Target, the bacterial Clp protease adapter protein ClpS: MAVQGQTREKTRINIREPKHYKVIMHNDDFTSMEFVVEILVDIFKKDTFEAERLMLMVHESGRAVVGIYPYDIAATKVNSALMRAKEEGFPFRMTLEEEK

Starting binder, a nanobody numbered sequentially along its chain: EVQLVESGGGVVQPGGSLRLSCAASGFTDNSDPMYWYRQAAGIERELIASISRSGSTNYVDSVKGRFTISRDNSENTMYLQMNSLRAEDTGLYYCARLSDGTLSPGILFRIGIDYWGQGTLVTVSS

Folding the sequences together gives this model.
């Protein structure tokens, strides 16, 4: 008989882990590059080099994954970014996509 | 019901002026950003101007200095003052409210619904 019962606390630790979500940034031709870099640095904690690389990827591919987080964290970051976009009058868009 | 209705389009000579209006109704937050797009024949819609929640304005280069976006929140109406019009400004002009997928912590309301008017035609010709 397997010894799985002897590790019950380990095997029973977590019956469920939070789902993770990709935060997707979408291309538009109006939102300033400076604003996008500021969002990626301030909210998503990218260094400026990575922020510029992601912005280029969005321009070339139409979209880029900027981070992966549990739902509540992803939603909070996206809401912060969208509120800043509204304050500046940019049509900046972000969406969530469940990972896997 | 949410509606956006443009008006003020017409025929004008080069160098002339028009003032477009966009009346908005049925929105729960009348201070959200609003946008003007235009569409020339055979071309995709182009975003040309925006006005933010705080009243900040943005323009594409081709209209800077000639077009002015403004809004009157007491009348829920946005305006586009178009001066020094050129033949290339001819097109169908739309106002829009872009809903960026409003996400509340713990609730994902929707993927995002954009609201558009039906458009008002501007023709700049001799």
């Amino acid at each position: 008989m397997a010894v799985q019962g002897q590790t019950r606390e380990k095997t029973r630790i977590n019956i469920r882990e939070p789902k993770h979500y990709k935060v997707i940034m979408h291309n538009d031709d109006f939102t300033s590059m400076e604003f996008v870099v500021e969002i990626l640095v301030d909210i998503f904690k990218k260094d400026t080099f990575e922020a510029e690389r992601l912005m280029l990827m969005v321009h070339e591919s139409g979209r880029a994954v900027v981070g992966i987080y549990p739902y509540d964290i992803a939603a909070t970051k996206v809401n912060s970014a969208l509120m800043r976009a509204k304050e500046e009058g940019f049509p900046f868009r972000m969406t969530l996509e469940e990972e896997k | 019901e949410v509606q956006l209705v443009e008006s003020g389009g017409g025929v004008v000579q080069p160098g002339g002026s028009l003032r477009l209006s966009c009346a908005a109704s049925g929105f729960t937050d009348n201070s959200d950003p609003m946008y003007w797009y235009r569409q020339a024949a055979g071309i995709e819609r182009e975003l040309i101007a925006s006005i933010s929640r705080s009243g900040s304005t943005n323009y594409v280069d081709s209209v800077k200095g000639r077009f002015t976006i403004s809004r009157d929140n007491s009348e829920n109406t946005m305006y586009l003052q178009m001066n020094s019009l050129r033949a290339e400004d001819t097109g169908l002009y739309y106002c829009a409210r872009l809903s960026d997928g409003t996400l509340s912590p713990g609730i994902l309301f929707r993927i995002g619904i954009d609201y558009w008017g039906q458009g008002t035609l501007v023709t700049v010709s001799s």

The site on ClpS comprises a helical stretch from Tyr71 to Glu88, the following loop from Gly89 to Arg93, and Phe30 on another loop. All structures and binding changes here are computed, not measured. Each trial alters the template, the best design so far. Substituted residues are always the binder's, and the partners they touch are the target's.

Problem 1. Asn58 in CDR2 lies against Phe30 and Phe90 and hydrogen-bonds to the Glu88 backbone. Leu103 in CDR3 touches Val78 and Asn79. Suppose N58K+L103G were present. Would this be a poorer binder?

Solution. Yes, it is predicted to be poorer. No reliable pose emerges, so neither substitution can be singled out.

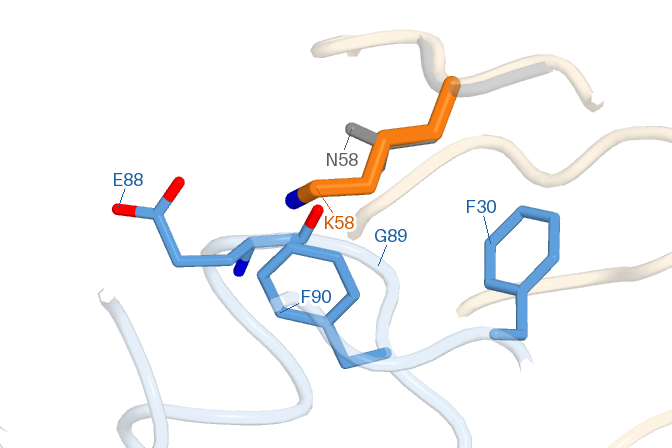
N58K laid onto the template's pose near target Phe30, Glu88 and Phe90, with the old side chain gray, the new orange and target residues blue. The close-ups each come from a single predicted structure, whose polar contacts are dashed; a bond that most other predictions lack is treated as absent in the text.

Problem 2. Ser50 in CDR2 touches Phe30 and hydrogen-bonds to the Gly89 backbone, Asn58 and Leu103 sit as before, and Pro105 in CDR3 has no steady partner. What does S50V+N58L+L103V+P105S do to affinity?

Solution. It lowers predicted affinity, leaving the pose uncertain. Removing two hydrogen-bonding side chains from CDR2 may contribute.

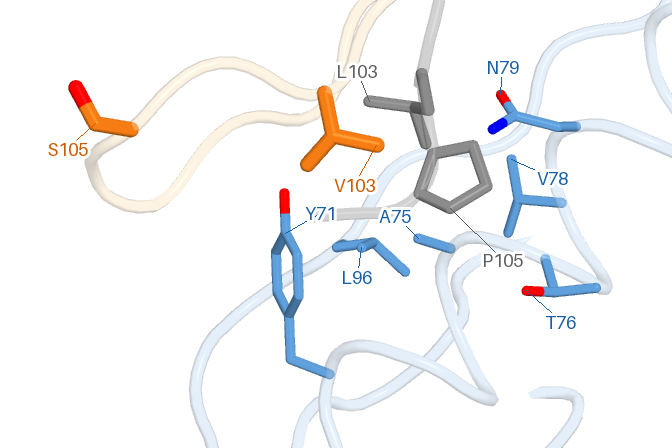
L103V and P105S near target Tyr71, Val78 and Asn79.

Problem 3. Tyr35 in CDR1 rests on Pro91. In CDR3, Asp100 grazes Leu82, while Thr102 and Pro105 lack steady partners. Does Y35H+D100F+T102V+P105S make association less stable?

Solution. No, modelled association becomes more stable, and this becomes the template. In a shifted pose, His35 meets Gly89, Phe100 meets Phe90 and Pro91, Ser105 brushes Tyr71, and Val102 stays free. An aromatic ring plausibly suits this nonpolar patch better than a carboxylate, though the trial isolates no substitution.

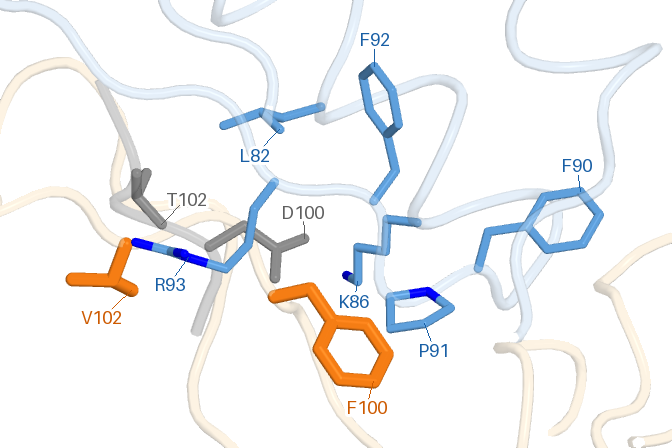
D100F and T102V near target Leu82, Phe90 and Pro91.

Problem 4. In CDR3, Leu103 now touches Thr95, and Ile111 touches Leu82, Met83 and Lys86. Assuming L103T+I111A were built, would it beat the template at binding?

Solution. Most likely yes, by prediction, and both substitutions are kept. Neither new residue has a steady partner, but the pose shifts: binder Val60 reaches Phe30, binder Leu98 reaches Pro91, and binder Phe100 leaves Phe90 and Pro91 for Lys86. Smaller side chains may let CDR3 settle better.

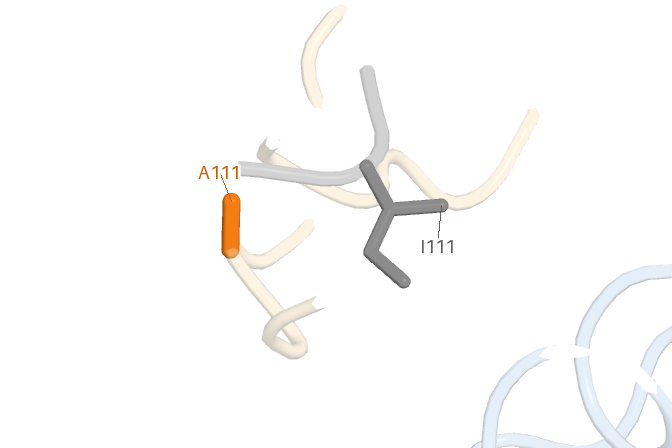
I111A, with the old binder laid onto the new pose.

Problem 5. Ile107 in CDR3 contacts Tyr71 and Ala75. If we make I107L, do we lose affinity?

Solution. No, we gain predicted affinity, and Leu107 joins the template. It nestles among Ala75, Val78 and Leu96, while binder Phe100 gains Leu82. Leucine is the same size as isoleucine, so its branching probably fits this hydrophobic patch better.

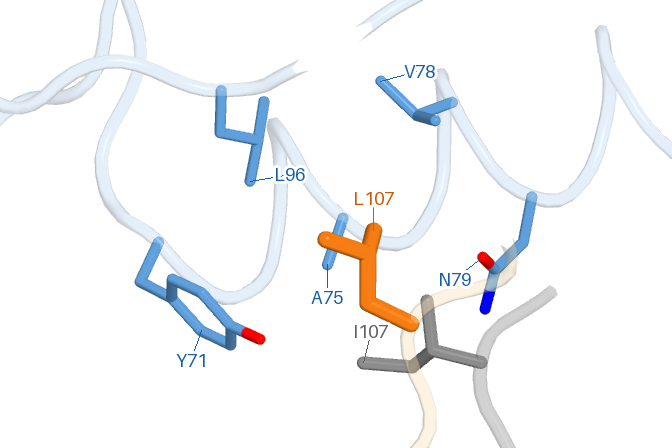
I107L among target Tyr71, Ala75, Val78 and Leu96.

Problem 6. Asn58 lies against Phe30 and Phe90, and Leu98 in CDR3 against Pro91. Is binding impaired by N58G+L98N?

Solution. Yes, predicted binding is severely impaired. There is no trustworthy pose, but lost packing at either position could be responsible.

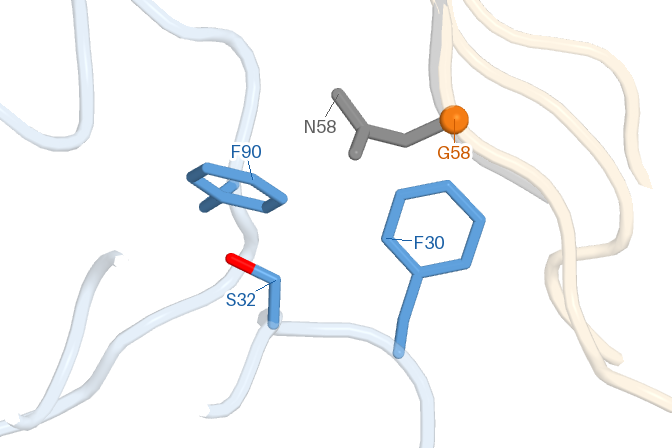
N58G laid onto the template's pose near target Phe30 and Phe90.

Problem 7. Leu98 rests on Pro91. Suppose L98R were present. Would this be a poorer binder?

Solution. Yes, a far poorer one is predicted. Arg98 still touches Pro91, but binder Arg110 loses that contact, binder His35 its hydrogen bond to Gly89, and binder Phe100 its hold on Leu82. Despite gains elsewhere, a long, charged side chain seems to disturb this nonpolar region.

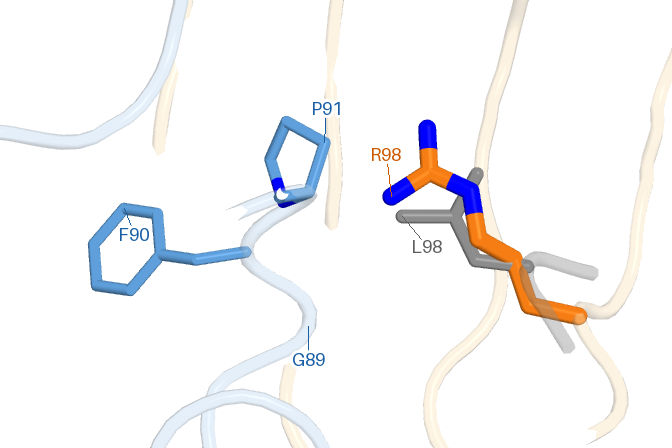
L98R beside target Gly89, Phe90 and Pro91.

Problem 8. His35 touches Gly89 and hydrogen-bonds to its backbone. What does the reversion H35Y do to affinity?

Solution. It lowers computed affinity. Tyr35 keeps the contact without the hydrogen bond, and new bonds from binder Ser50 and Asn58 do not compensate. Histidine's smaller ring probably places a donor where the target backbone can use it.

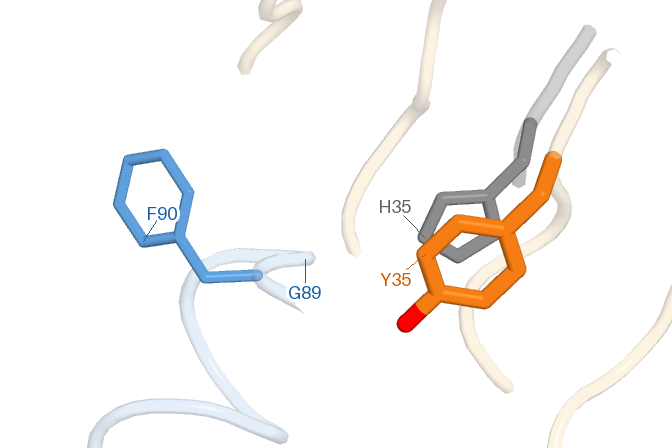
H35Y beside target Gly89 and Phe90.

Problem 9. Ser52 in CDR2 sits against Glu88. Does S52R make association less stable?

Solution. Yes, modelled association is much less stable, with no dependable pose. Arginine might seem suited to the nearby glutamates, but it may be too bulky here.

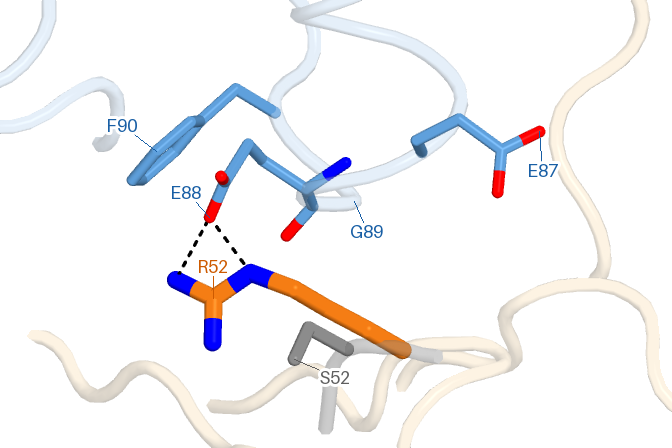
S52R near target Glu87 and Glu88.

Problem 10. Phe100 lies across Leu82 and Lys86. Assuming the reversion F100D were built, would it beat the template?

Solution. Probably not; it is predicted to fall far short. Asp100 forms a salt bridge with Lys86, but the ring's packing disappears, as does binder His35's hydrogen bond. Covering Leu82 and the lysine's hydrocarbon stem appears worth more than pairing charges.

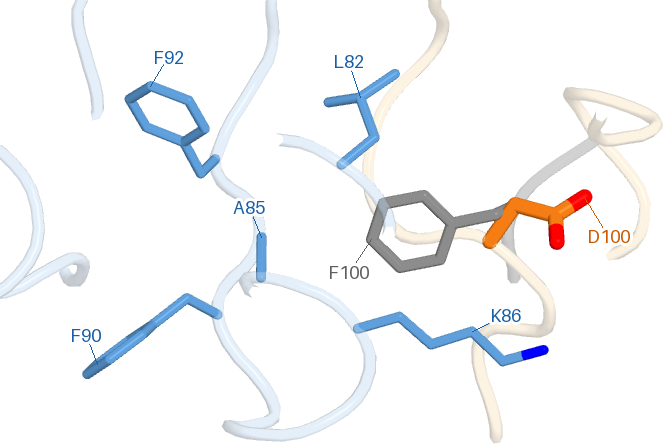
F100D near target Leu82, Ala85 and Lys86.

Problem 11. Ser50 touches Phe30, and the backbone of Gly106 in CDR3 hydrogen-bonds to Asn79. If we make S50I+G106K, do we lose affinity?

Solution. Yes, predicted affinity falls sharply. Ile50 spreads over Phe30, Gly89 and Phe90, and the Lys106 backbone bonds to Tyr71. The pose shifts, parting binder His35 from Gly89 and binder Leu98 from Pro91. Added bulk at either position may force a poorer fit.

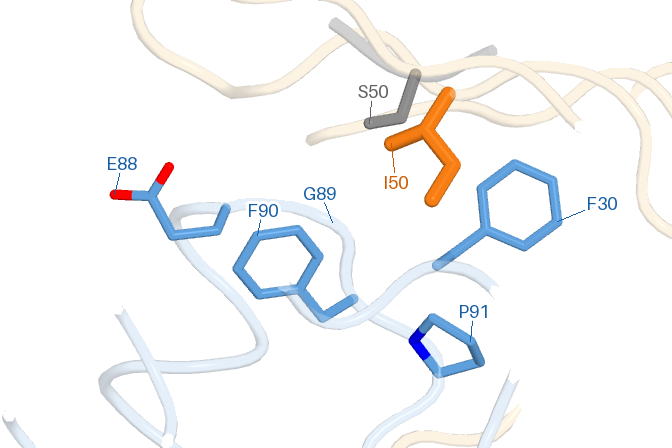
S50I near target Phe30, Gly89 and Phe90.

Problem 12. Arg110 in CDR3 lies against Pro91 and Arg93. Is binding impaired by R110L?

Solution. Not at all; predicted binding is greatly enhanced, and Leu110 enters the template. It touches only Pro91. Leucine likely preserves nonpolar packing while removing repulsion from target Arg93.

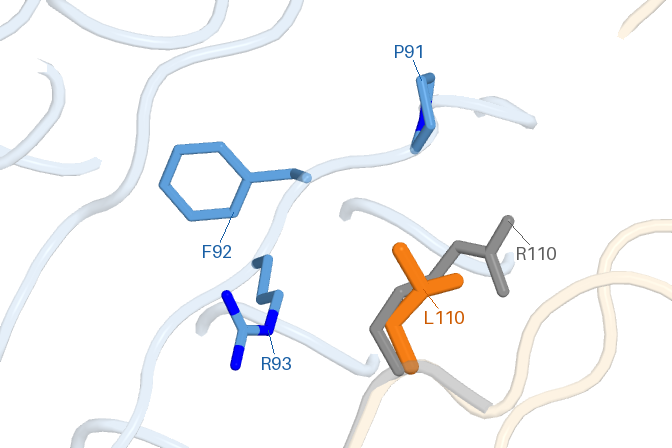
R110L beside target Pro91 and Arg93.

Problem 13. Phe100 now covers Leu82, Ala85 and Lys86. Suppose F100P were present. Would this be a poorer binder?

Solution. Yes, it is expected to be much poorer, and its pose is unresolved. Proline probably cannot cover the same surface and may distort CDR3.

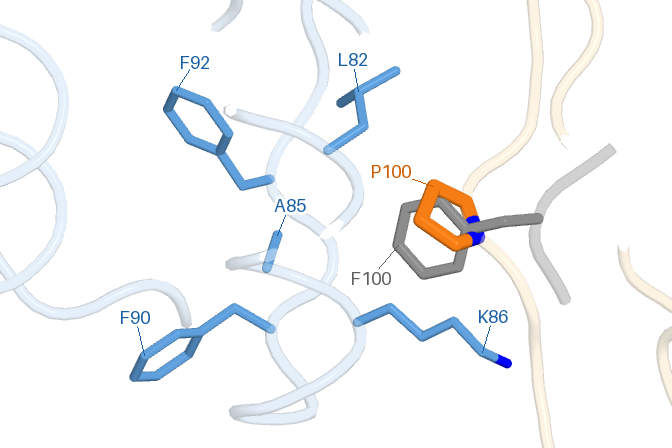
F100P near target Leu82, Ala85 and Lys86.

Problem 14. Ser52 touches Glu88, Tyr59 in CDR2 grazes Phe30, and Phe100 sits as before. Leu108 in CDR3 contacts Asn79, Leu82 and Met83, its backbone bonding to Asn79. What does S52D+Y59F+F100W+L108F do to affinity?

Solution. It greatly lowers computed affinity. Phe59 and Trp100 keep their predecessors' partners, but Phe108 loses Met83, Asp52 scarcely reaches Glu88, and binder Pro33 and Arg53 each lose an interaction with Glu87. Repulsion between Asp52 and the target's glutamates is plausible, though not isolated.

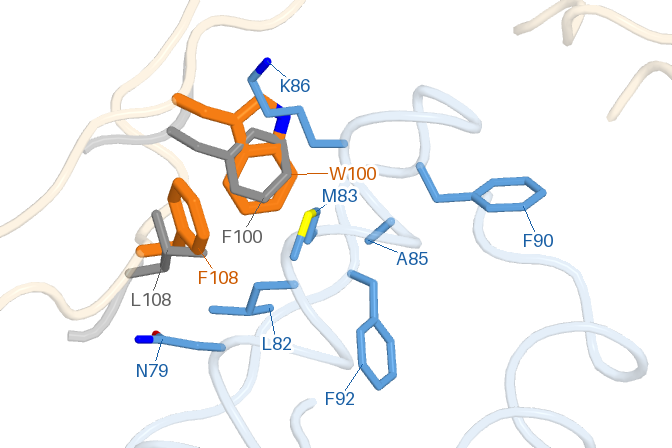
F100W and L108F near target Asn79, Leu82, Met83 and Lys86.

Problem 15. Ser52 touches Glu88, Asn58 touches Phe30 and Phe90, Gly106 bonds to Asn79, and Leu110 rests on Pro91. Does S52D+N58D+G106Y+L110G make association less stable?

Solution. Yes, predicted association is far less stable. With no reliable pose, added negative charge, crowding and lost packing all remain possible causes.

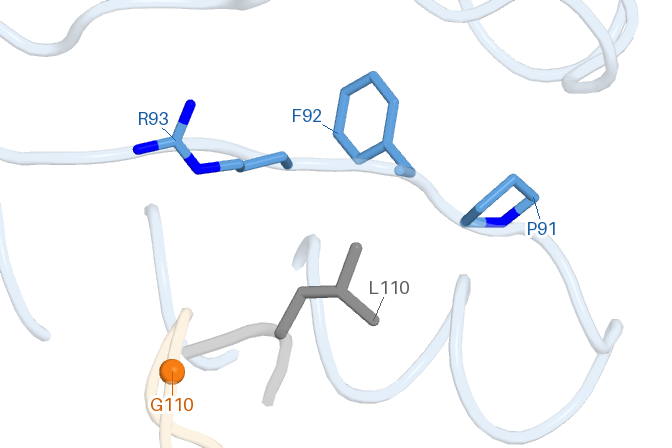
L110G laid onto the template's pose near target Pro91 and Arg93.

Problem 16. Leu108 lies along Asn79, Leu82 and Met83, with its backbone bond to Asn79. Assuming L108D were built, would it beat the template?

Solution. Probably not; its modelled binding is far weaker. Asp108 has no steady partner, and the pose shifts, drawing binder Phe100 off Leu82. A carboxylate presumably prefers water to this largely nonpolar helix face.

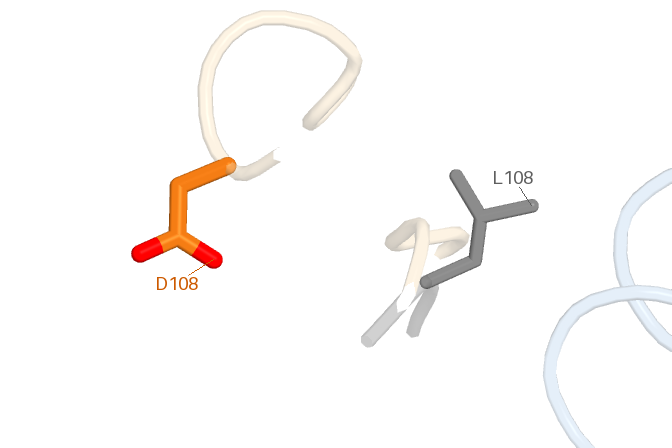
L108D, with the old binder laid onto the new pose.

Problem 17. Asn58 lies against Phe30 and Phe90. If we make N58G alone, do we lose affinity?

Solution. Yes, predicted affinity drops steeply. Gly58 merely brushes Asp29 and Phe30, and binder Val60 loses Phe30. The asparagine side chain probably seats CDR2 against the two rings.

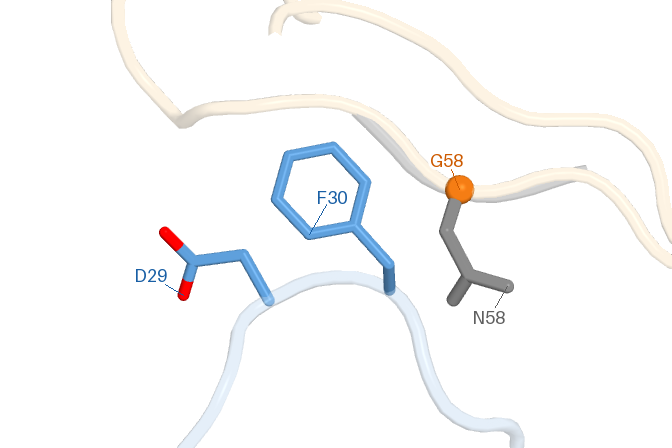
N58G near target Asp29 and Phe30, with the old binder laid onto the new pose.

The best design comes from trial 12 and carries Y35H+D100F+T102V+L103T+P105S+I107L+R110L+I111A. Its modelled interface is confident, and it is predicted to bind far better than the starting nanobody.

Final sequence: EVQLVESGGGVVQPGGSLRLSCAASGFTDNSDPMHWYRQAAGIERELIASISRSGSTNYVDSVKGRFTISRDNSENTMYLQMNSLRAEDTGLYYCARLSFGVTSSGLLFLAGIDYWGQGTLVTVSS

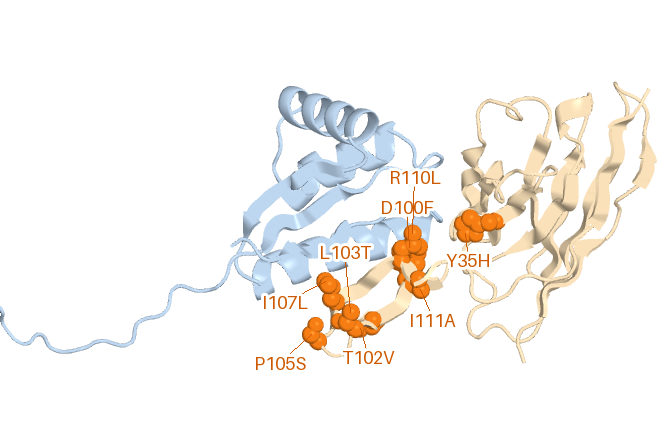
The final complex, with ClpS pale blue, the binder pale orange and side chains that differ from the start as orange spheres.

The predictions favor a hydrophobic CDR3: Phe100 over target Leu82, Ala85 and Lys86; Leu107 among target Ala75, Val78 and Leu96; Leu108 on target Leu82 and Met83; and Leu98 and Leu110 on target Pro91. The backbone of binder Gly106 and Leu108 hydrogen-bonds to target Asn79.

In CDR1 and CDR2 they favor compact polar residues: His35 bonding to the target's Gly89 backbone, Ser52 beside target Glu88, and Asn58 against target Phe30 and Phe90. They disfavor arginine at binder positions 52, 98 and 110, aspartate at 100 and 108, proline at 100, tyrosine at 35 and glycine at 58.